The binder covered a patch of β-strands and adjoining loops on a lipocalin family protein from Flavobacterium, a surface that mixes small nonpolar side chains with polar and acidic ones. The binder was a nanobody of 113 residues, numbered here sequentially rather than by an antibody scheme.

Target sequence: MIPLESKWDLVKVGTVVDGVENLTDPPQNASGCRKDYLDLKLDNTATMGDYDSTISACALTETKGIYSRSHNDLTISISGTTQVSDIMNLTNKELKLKNKATGVISVYSR

Starting nanobody: EVQLVESGGGVVQPGGSLRLSCVASRIIRHLYVAAWYRQTPGNQRDWLATIVYNGAADYADSVKGRFTVSRDNAKNTVYLQMNSLRPEDTALYYCRDLRYDYWGQGTLVTVSS

A model of the two together, with the target as the first chain:
């Protein structure tokens, strides 16, 4: 059983363009700054971490909420917004999500 | 607080052009994937175009060839160039951040003779 619960670093983001996935690296400006992340905990809390790559101090903004999983649907509720994604891939190293409403593809690693 | 601000709407005659802008606030660090929608009264918002951070774009058939989406990443801004406008294009136009699912407040485009 591949565990979903982990801290997942954002490594690619994009969507389908002309029938093909078009994914790009998020910009990372400062050396030593960590990647943006999605932290899914066993108690069903979810935290999104966003580092400001334009500030040398690597300022972190965390937003917290909850998540649940039903089959390959991942529901994340943070700051009054609920997003449902298809789990397109889940391995020991990769979590790939496609937002059902927007079609955004996010690829995370651990 | 408002995270996306659209501008550039107005009144034009059929066949005219308008350029819309969508500026993301500092809270949205990067517009990784952004989209334009439009809405007429009593209807759902219709998807028009999507643009990825690297500039790759996709369009609804109804606007393909007439509308062009573009971006200036240094300004955290996305644009919609609308050419050959028709009365059917009259709508409230919205920008949407697809990663965080934020909407702007909209800018009105009226195409009338």
């Amino acid at each position: 059983m591949i565990p979903l619960e982990s801290k997942w670093d954002l490594v690619k983001v994009g969507t389908v363009v002309d029938g093909v996935e078009n994914l790009t690296d998020p910009p990372q400006n400062a050396s030593g700054c960590r990647k943006d992340y999605l932290d899914l905990k066993l108690d069903n809390t979810a935290t999104m971490g966003d580092y400001d790559s334009t500030i040398s101090a690597c300022a972190l903004t965390e937003t917290k909420g909850i998540y649940s999983r039903s089959h390959n649907d991942l529901t994340i509720s943070i700051s009054g917004t609920t997003q449902v994604s298809d789990i397109m891939n889940l391995t020991n190293k990769e979590l790939k999500l496609k937002n059902k409403a927007t079609g955004v593809i996010s690829v995370y690693s651990r | 607080e408002v995270q996306l601000v659209e501008s550039g709407g107005g009144v034009v005659q059929p066949g005219g052009s308008l350029r819309l802008s969508c500026v993301a606030s500092r809270i949205i660090r990067h517009l990784y994937v952004a989209a334009w929608y439009r809405q007429t009264p009593g209807n759902q918002r219709d998807w028009l175009a999507t643009i990825v951070y690297n500039g790759a774009a996709d369009y609804a058939d109804s606007v393909k060839g007439r509308f062009t989406v573009s971006r200036d990443n240094a300004k955290n801004t996305v644009y919609l160039q609308m050419n050959s406008l028709r009365p059917e294009d009259t709508a409230l136009y919205y920008c949407r951040d697809l990663r965080y699912d934020y909407w702007g407040q909209g800018t009105l485009v009226t195409v009338s003779s």

All structures and binding outcomes were computed, and none was measured. Each trial mutated the best nanobody so far, called the reference, which was initially the starting design.

## Trial 1: T50Y

The predicted effect of T50Y on affinity was detrimental. In CDR2, threonine had only grazed target T15, whereas tyrosine lay against T15 and V16 and hydrogen-bonded to the V16 backbone. The added contacts did not explain the loss, although fitting a large ring here may have carried a cost.

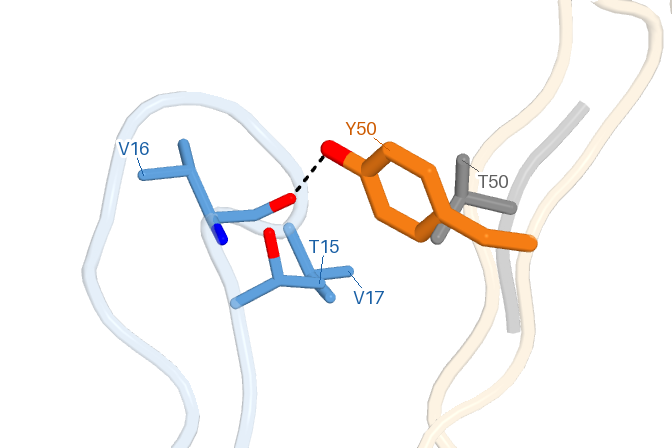
T50Y beside target T15, V16 and V17, with the old side chain gray, the new one orange and target residues blue. In every panel, a dashed line is a polar contact in that particular model; a bond that most other predictions lack is treated as absent in the text.

## Trial 2: Y53F

Once Y53F was made, the modelled binder gripped the target about as tightly as the reference. Both rings rested on target P27, and binder D58 gained contact with target V17. The hydroxyl of this CDR2 tyrosine seemed dispensable, but the reference was unchanged.

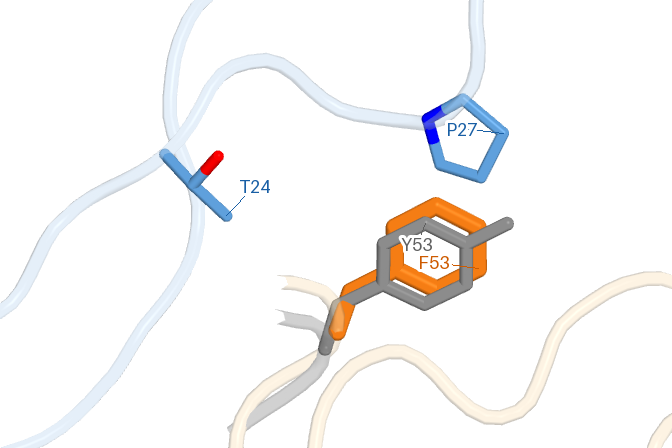
Y53F with target T24 and P27.

## Trial 3: Y32P

Y32P brought a predicted gain in complex formation. The CDR1 tyrosine had spanned target V13, P26 and P27, of which proline kept only P27. Its neighbors rearranged: binder R29 formed a salt bridge with target D50, binder R99 met target V13, and binder Y100 hydrogen-bonded to target Q28. Binder R29, V33 and L98 gave up interactions with target T61, T15 and T102, respectively.

Proline is compact and restricts the backbone, so it may have helped the loops settle against the surface. This design became the reference.

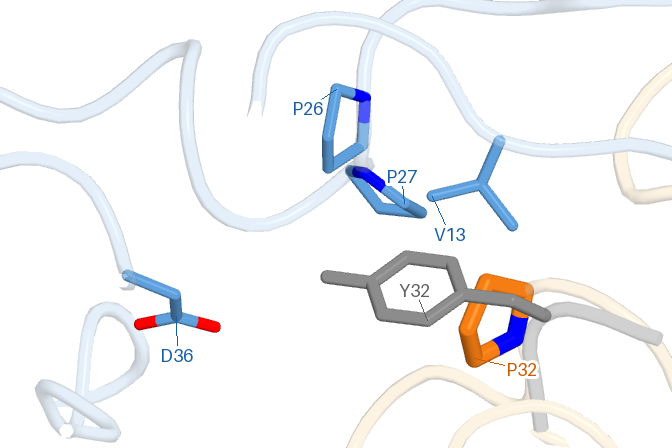
Y32P with target V13, P26, P27 and D36.

## Trial 4: H30R

H30R was predicted to be favorable for binding and was carried forward. Histidine and arginine both leaned on target P27 from CDR1. Elsewhere, binder P32 reached target V13 and binder R99 hydrogen-bonded to target S106. The arginine formed no salt bridge, so the benefit may have come from these indirect adjustments.

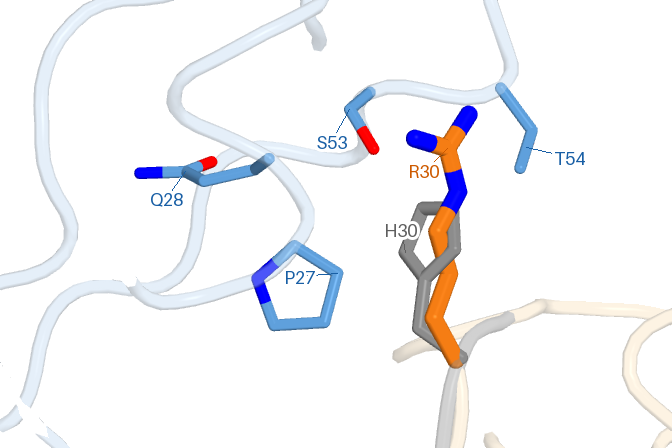
H30R with target P27, Q28, S53 and T54.

## Trial 5: D101N

With D101N, the binder was expected to bind just as before. The CDR3 aspartate had only brushed target T81 and Q83, and asparagine made no lasting contact. Binder Y53 gained target T24, while binder V33 lost target V104 and binder R99 lost its bond to target S106. Both short side chains apparently contributed little, and the reference stood.

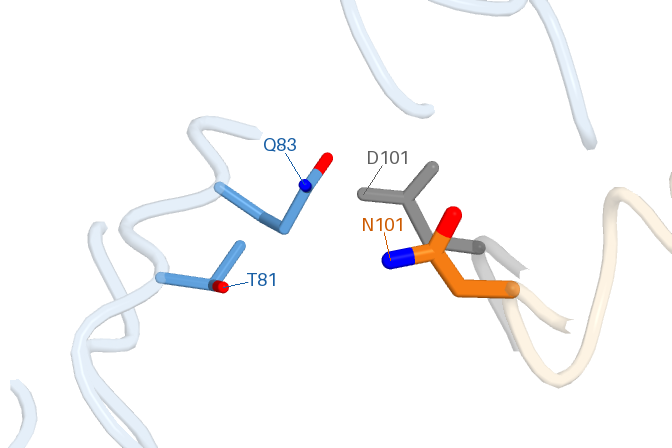
D101N with target T81 and Q83.

## Trial 6: R96Y

The computed effect of R96Y on affinity was harmful, and it was discarded. Arginine, at the base of CDR3, had made only glancing contact with target T102, and tyrosine made none that persisted. So small a contact change did not account for the result. The arginine may instead have supported the loop's shape.

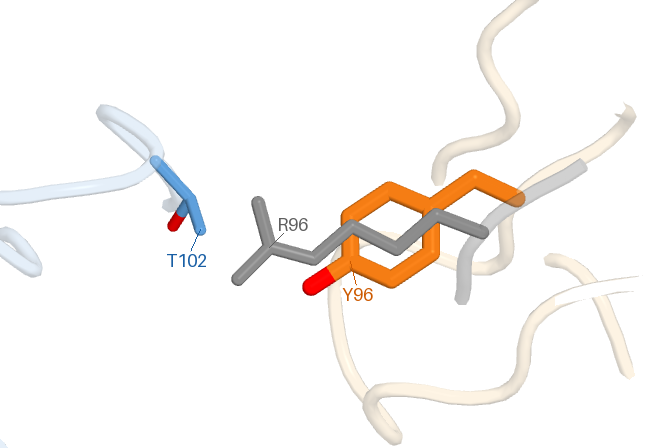
R96Y near target T102.

## Trial 7: Y53R/R96K

Once Y53R/R96K was introduced, the predicted grip was far looser than that of the reference. Binder R53 kept the tyrosine's contact with target P27 and added T24, while binder K96 lost the faint touch on target T102. Either the loss of a ring suited to stacking on proline or the replacement of R96 could have been responsible. Neither mutation was kept.

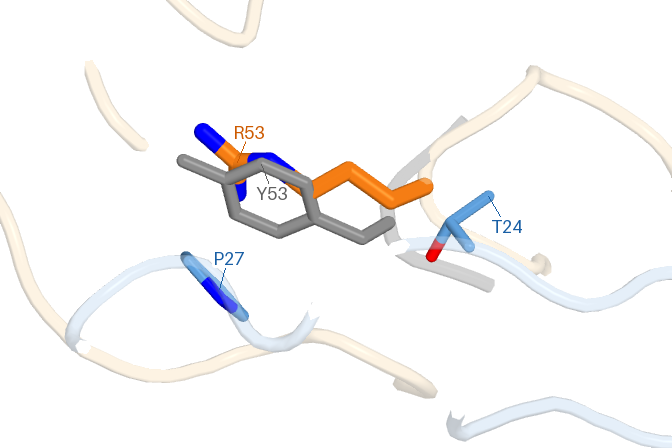
Y53R with target T24 and P27.

## Trial 8: R99F/D101E

For R99F/D101E, the modelled consequence was a gain in binding. In CDR3, arginine had touched target V13 and hydrogen-bonded to target S106 and Y108. Phenylalanine traded those bonds for nonpolar contact with both L10 and V13, and its backbone hydrogen-bonded to target Q83. Glutamate, one methylene longer than the barely engaged aspartate, hydrogen-bonded to target Q83 and N99 and lay against target T102.

Binder P32 exchanged target V13 for Q28, while binder V52 and Y100 lost their links to target N22 and D36. A ring on a hydrophobic patch and a longer reach toward polar partners were both plausible benefits, but their shares could not be separated. The double mutant became the reference.

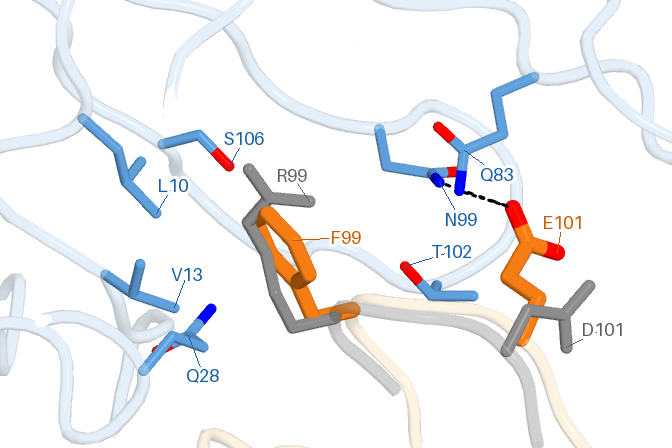
R99F/D101E with target L10, V13, Q83, N99, T102 and S106.

## Trial 9: R29K

R29K was computed to be neutral for binding and was not adopted. The CDR1 arginine had contacted target Q28 and formed a salt bridge with target D50, whereas lysine merely skimmed P27 and Q28. The bridge was apparently worth little, as is common for ion pairs exposed to water.

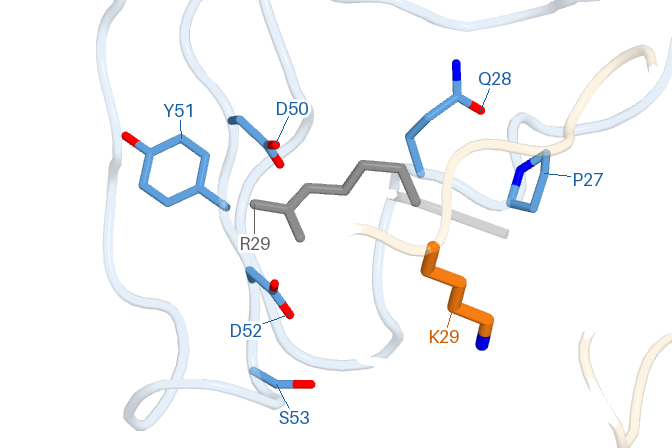
R29K with target P27, Q28, D50 and D52.

## Trial 10: D58Y/E101A

With D58Y/E101A, the binder was predicted to bind far less avidly, so the reference remained. Tyrosine in CDR2 removed a negative charge close to target D18 and settled against target T15 and V17. Alanine, however, could not make glutamate's hydrogen bonds to target Q83 and N99. Among other shifts, binder F99 lost its backbone bond to Q83 and binder A56 left target V17. The broken polar network was a likely cause, though the tyrosine may have contributed.

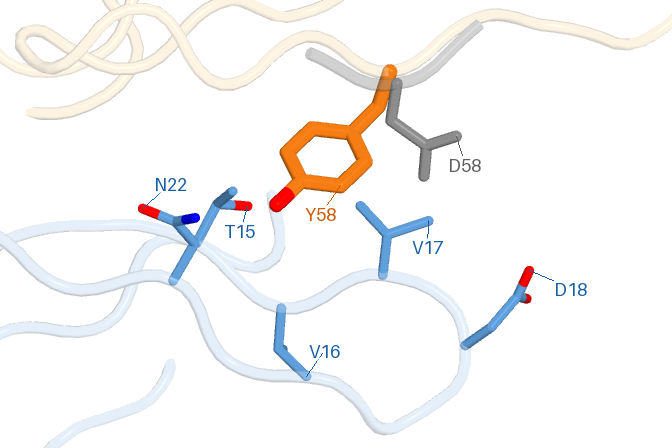
D58Y with target T15, V17 and D18.

## Trial 11: Y100N

Y100N had no expected effect on affinity. The CDR3 tyrosine had rested against target Q28, while asparagine scarcely reached target Q83, and binder V33 regained target T15. The ring thus seemed inessential, although it stayed in the reference.

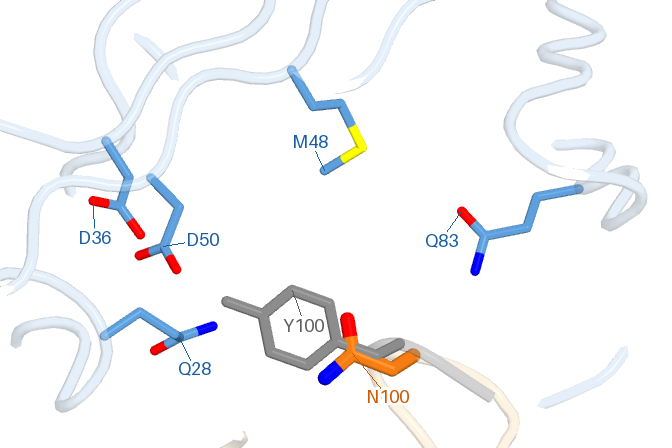
Y100N with target Q28, D36, D50 and Q83.

## Trial 12: R29H

Once R29H was made, the computed grip about matched the reference, which was retained. Histidine lost arginine's interactions with target Q28 and D50 and found no stable partner, while binder I27 and I28 met target T54 and D52. As with lysine, the salt bridge appeared expendable.

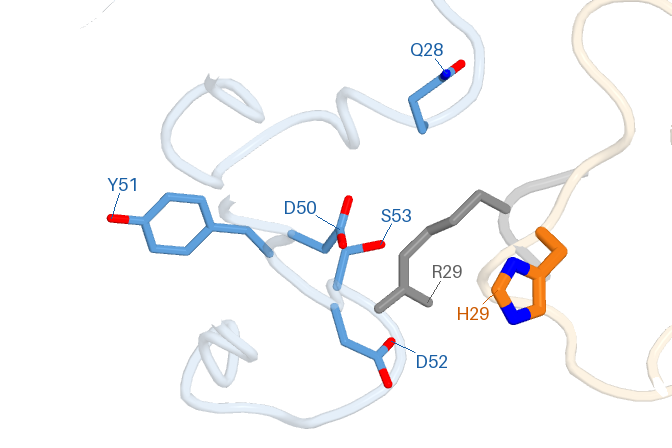
R29H with target Q28, D50 and D52.

## Trial 13: L98M

L98M made no appreciable difference to predicted complex formation. In CDR3, leucine had contacted target T102 and V104. Methionine kept T102 and added a backbone hydrogen bond to it, but lost V104. The two similarly sized nonpolar side chains seemed interchangeable, and leucine stayed.

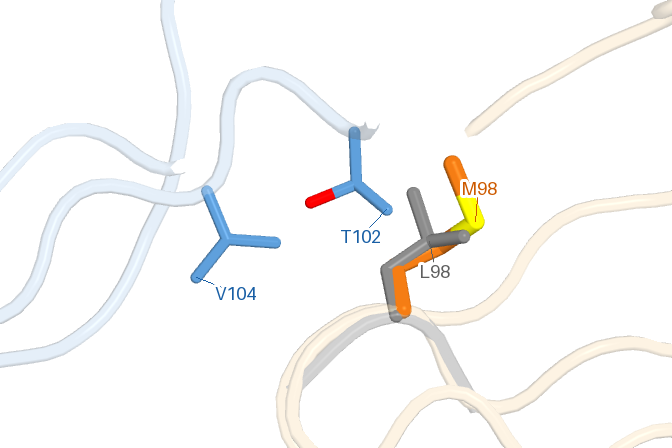
L98M with target T102 and V104.

## Trial 14: V33L

V33L was neutral for modelled binding and was set aside. The CDR1 valine sat over target G14 and V104, and leucine extended this contact to V13 and T15. Glycine's lack of a side chain probably left room for either residue, but the wider coverage brought no advantage.

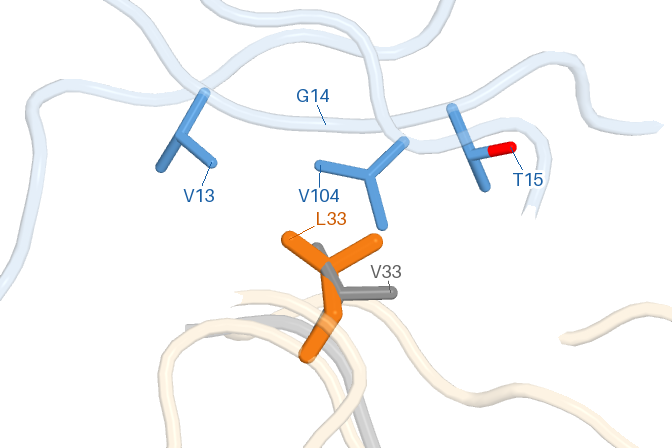
V33L with target V13, G14, T15 and V104.

## Trial 15: T50S

With T50S, the binder was expected to hold the target much as before, leaving the reference unchanged. Serine lost threonine's marginal contact with target T15. Taken with T50Y, this suggested a position that tolerated small residues better than a bulky ring.

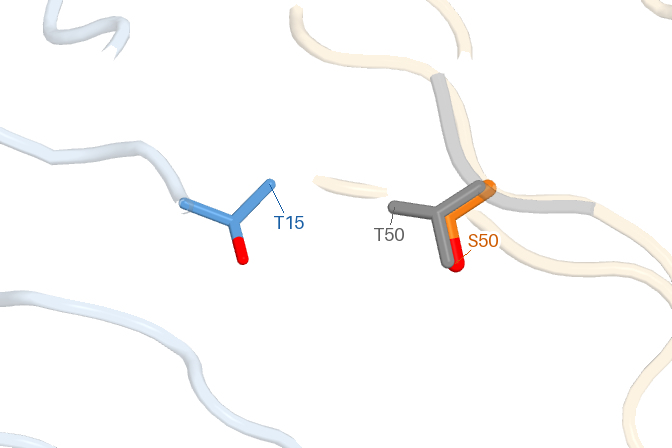
T50S beside target T15.

## Trial 16: L98N/E101I

The predicted effect of L98N/E101I on affinity was adverse, and the pair was dropped. Asparagine kept target T102 but lost V104. Isoleucine still touched target Q83 but could not hydrogen-bond to it or to target N99. As in trial 10, binder F99 lost its backbone bond to Q83 and binder A56 left target V17, and new contacts from binder I28 and P32 did not compensate. The recurrence pointed toward a role for E101, although L98N may also have hurt.

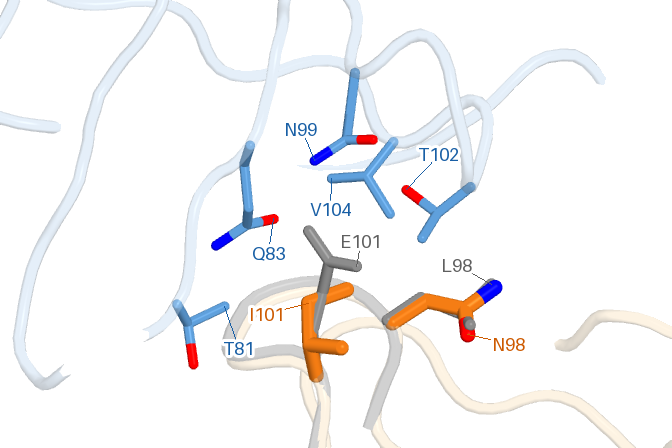
L98N/E101I with target Q83, N99, T102 and V104.

## Trial 17: P32Y/F99L

Once P32Y/F99L was introduced, the modelled grip became far looser, and the reference stood. Proline had contacted target P27 and Q28, whereas the restored tyrosine spread over L10, V13, P26 and P27. Leucine kept target V13 and the backbone bond to Q83 but lost L10, and binder Y100 gained target M48. Tyrosine's poorer showing in trial 3 made it a suspect, though losing the phenylalanine ring could have added to the damage.

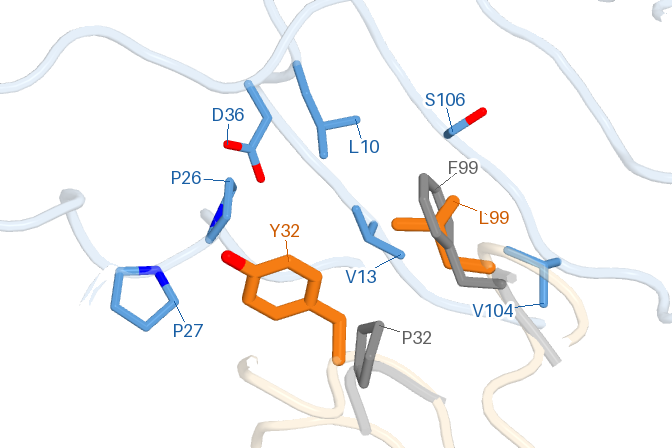
P32Y/F99L with target L10, V13, P26 and P27.

## Trial 18: P32R/N54Y

P32R/N54Y was predicted to be unfavorable for binding and was not kept. Arginine reached target L10, V13 and P27 and formed salt bridges with target D36 and D50. In CDR2, tyrosine exchanged asparagine's hydrogen bond to target N22 and contact with T24 for contact with D25 and a bond to the P26 backbone. Among other changes, binder V33 and A56 left target G14 and V17. The new salt bridges may not have repaid the loss of proline's rigidity or of the N22 bond.

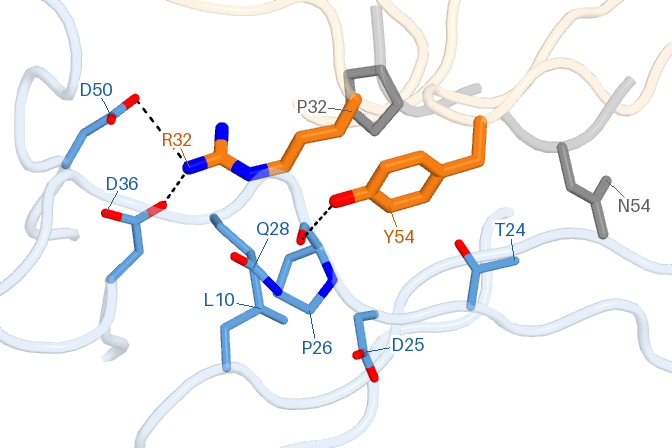
P32R/N54Y with target L10, T24, D25, P26, D36 and D50.

## The final design and its target

The best design was the reference established in trial 8, carrying H30R/Y32P/R99F/D101E. It was predicted to bind far better than the starting nanobody, with a confidently modelled interface.

Final nanobody: EVQLVESGGGVVQPGGSLRLSCVASRIIRRLPVAAWYRQTPGNQRDWLATIVYNGAADYADSVKGRFTVSRDNAKNTVYLQMNSLRPEDTALYYCRDLFYEYWGQGTLVTVSS

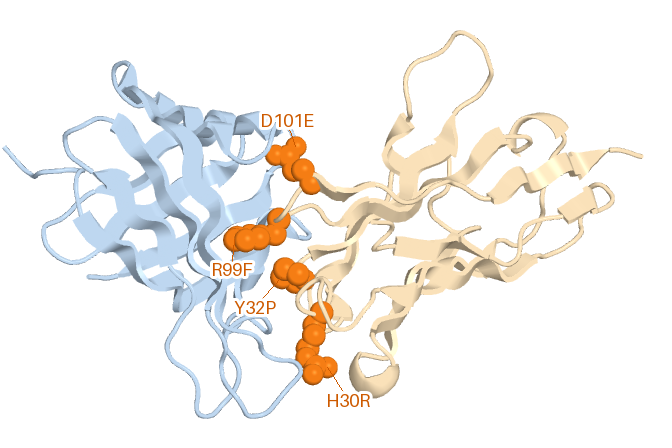
The final complex, with the target pale blue, the binder pale orange and side chains that differ from the start as orange spheres.

The predictions favored proline at binder position 32 and arginine at 30, both against target P27. In CDR3, they favored phenylalanine at 99, covering target L10 and V13, together with glutamate at 101, long enough to hydrogen-bond to target Q83 and N99. Medium-sized nonpolar residues suited position 33, over target G14 and V104, and position 98, beside target T102. Either tyrosine or phenylalanine served at 53. Positions 29 and 100 tolerated the substitutions tried.

The predictions argued against a bulky ring at binder position 50 and for keeping R96. Designs with a large side chain at 32 or a nonpolar one at 101 also fared worse, though mostly alongside a second mutation. Extra contacts and salt bridges were poor guides on their own, and the predictions favored a compact CDR1 residue beside the target's proline loop, paired with a CDR3 that matched both its nonpolar patch and its polar amides.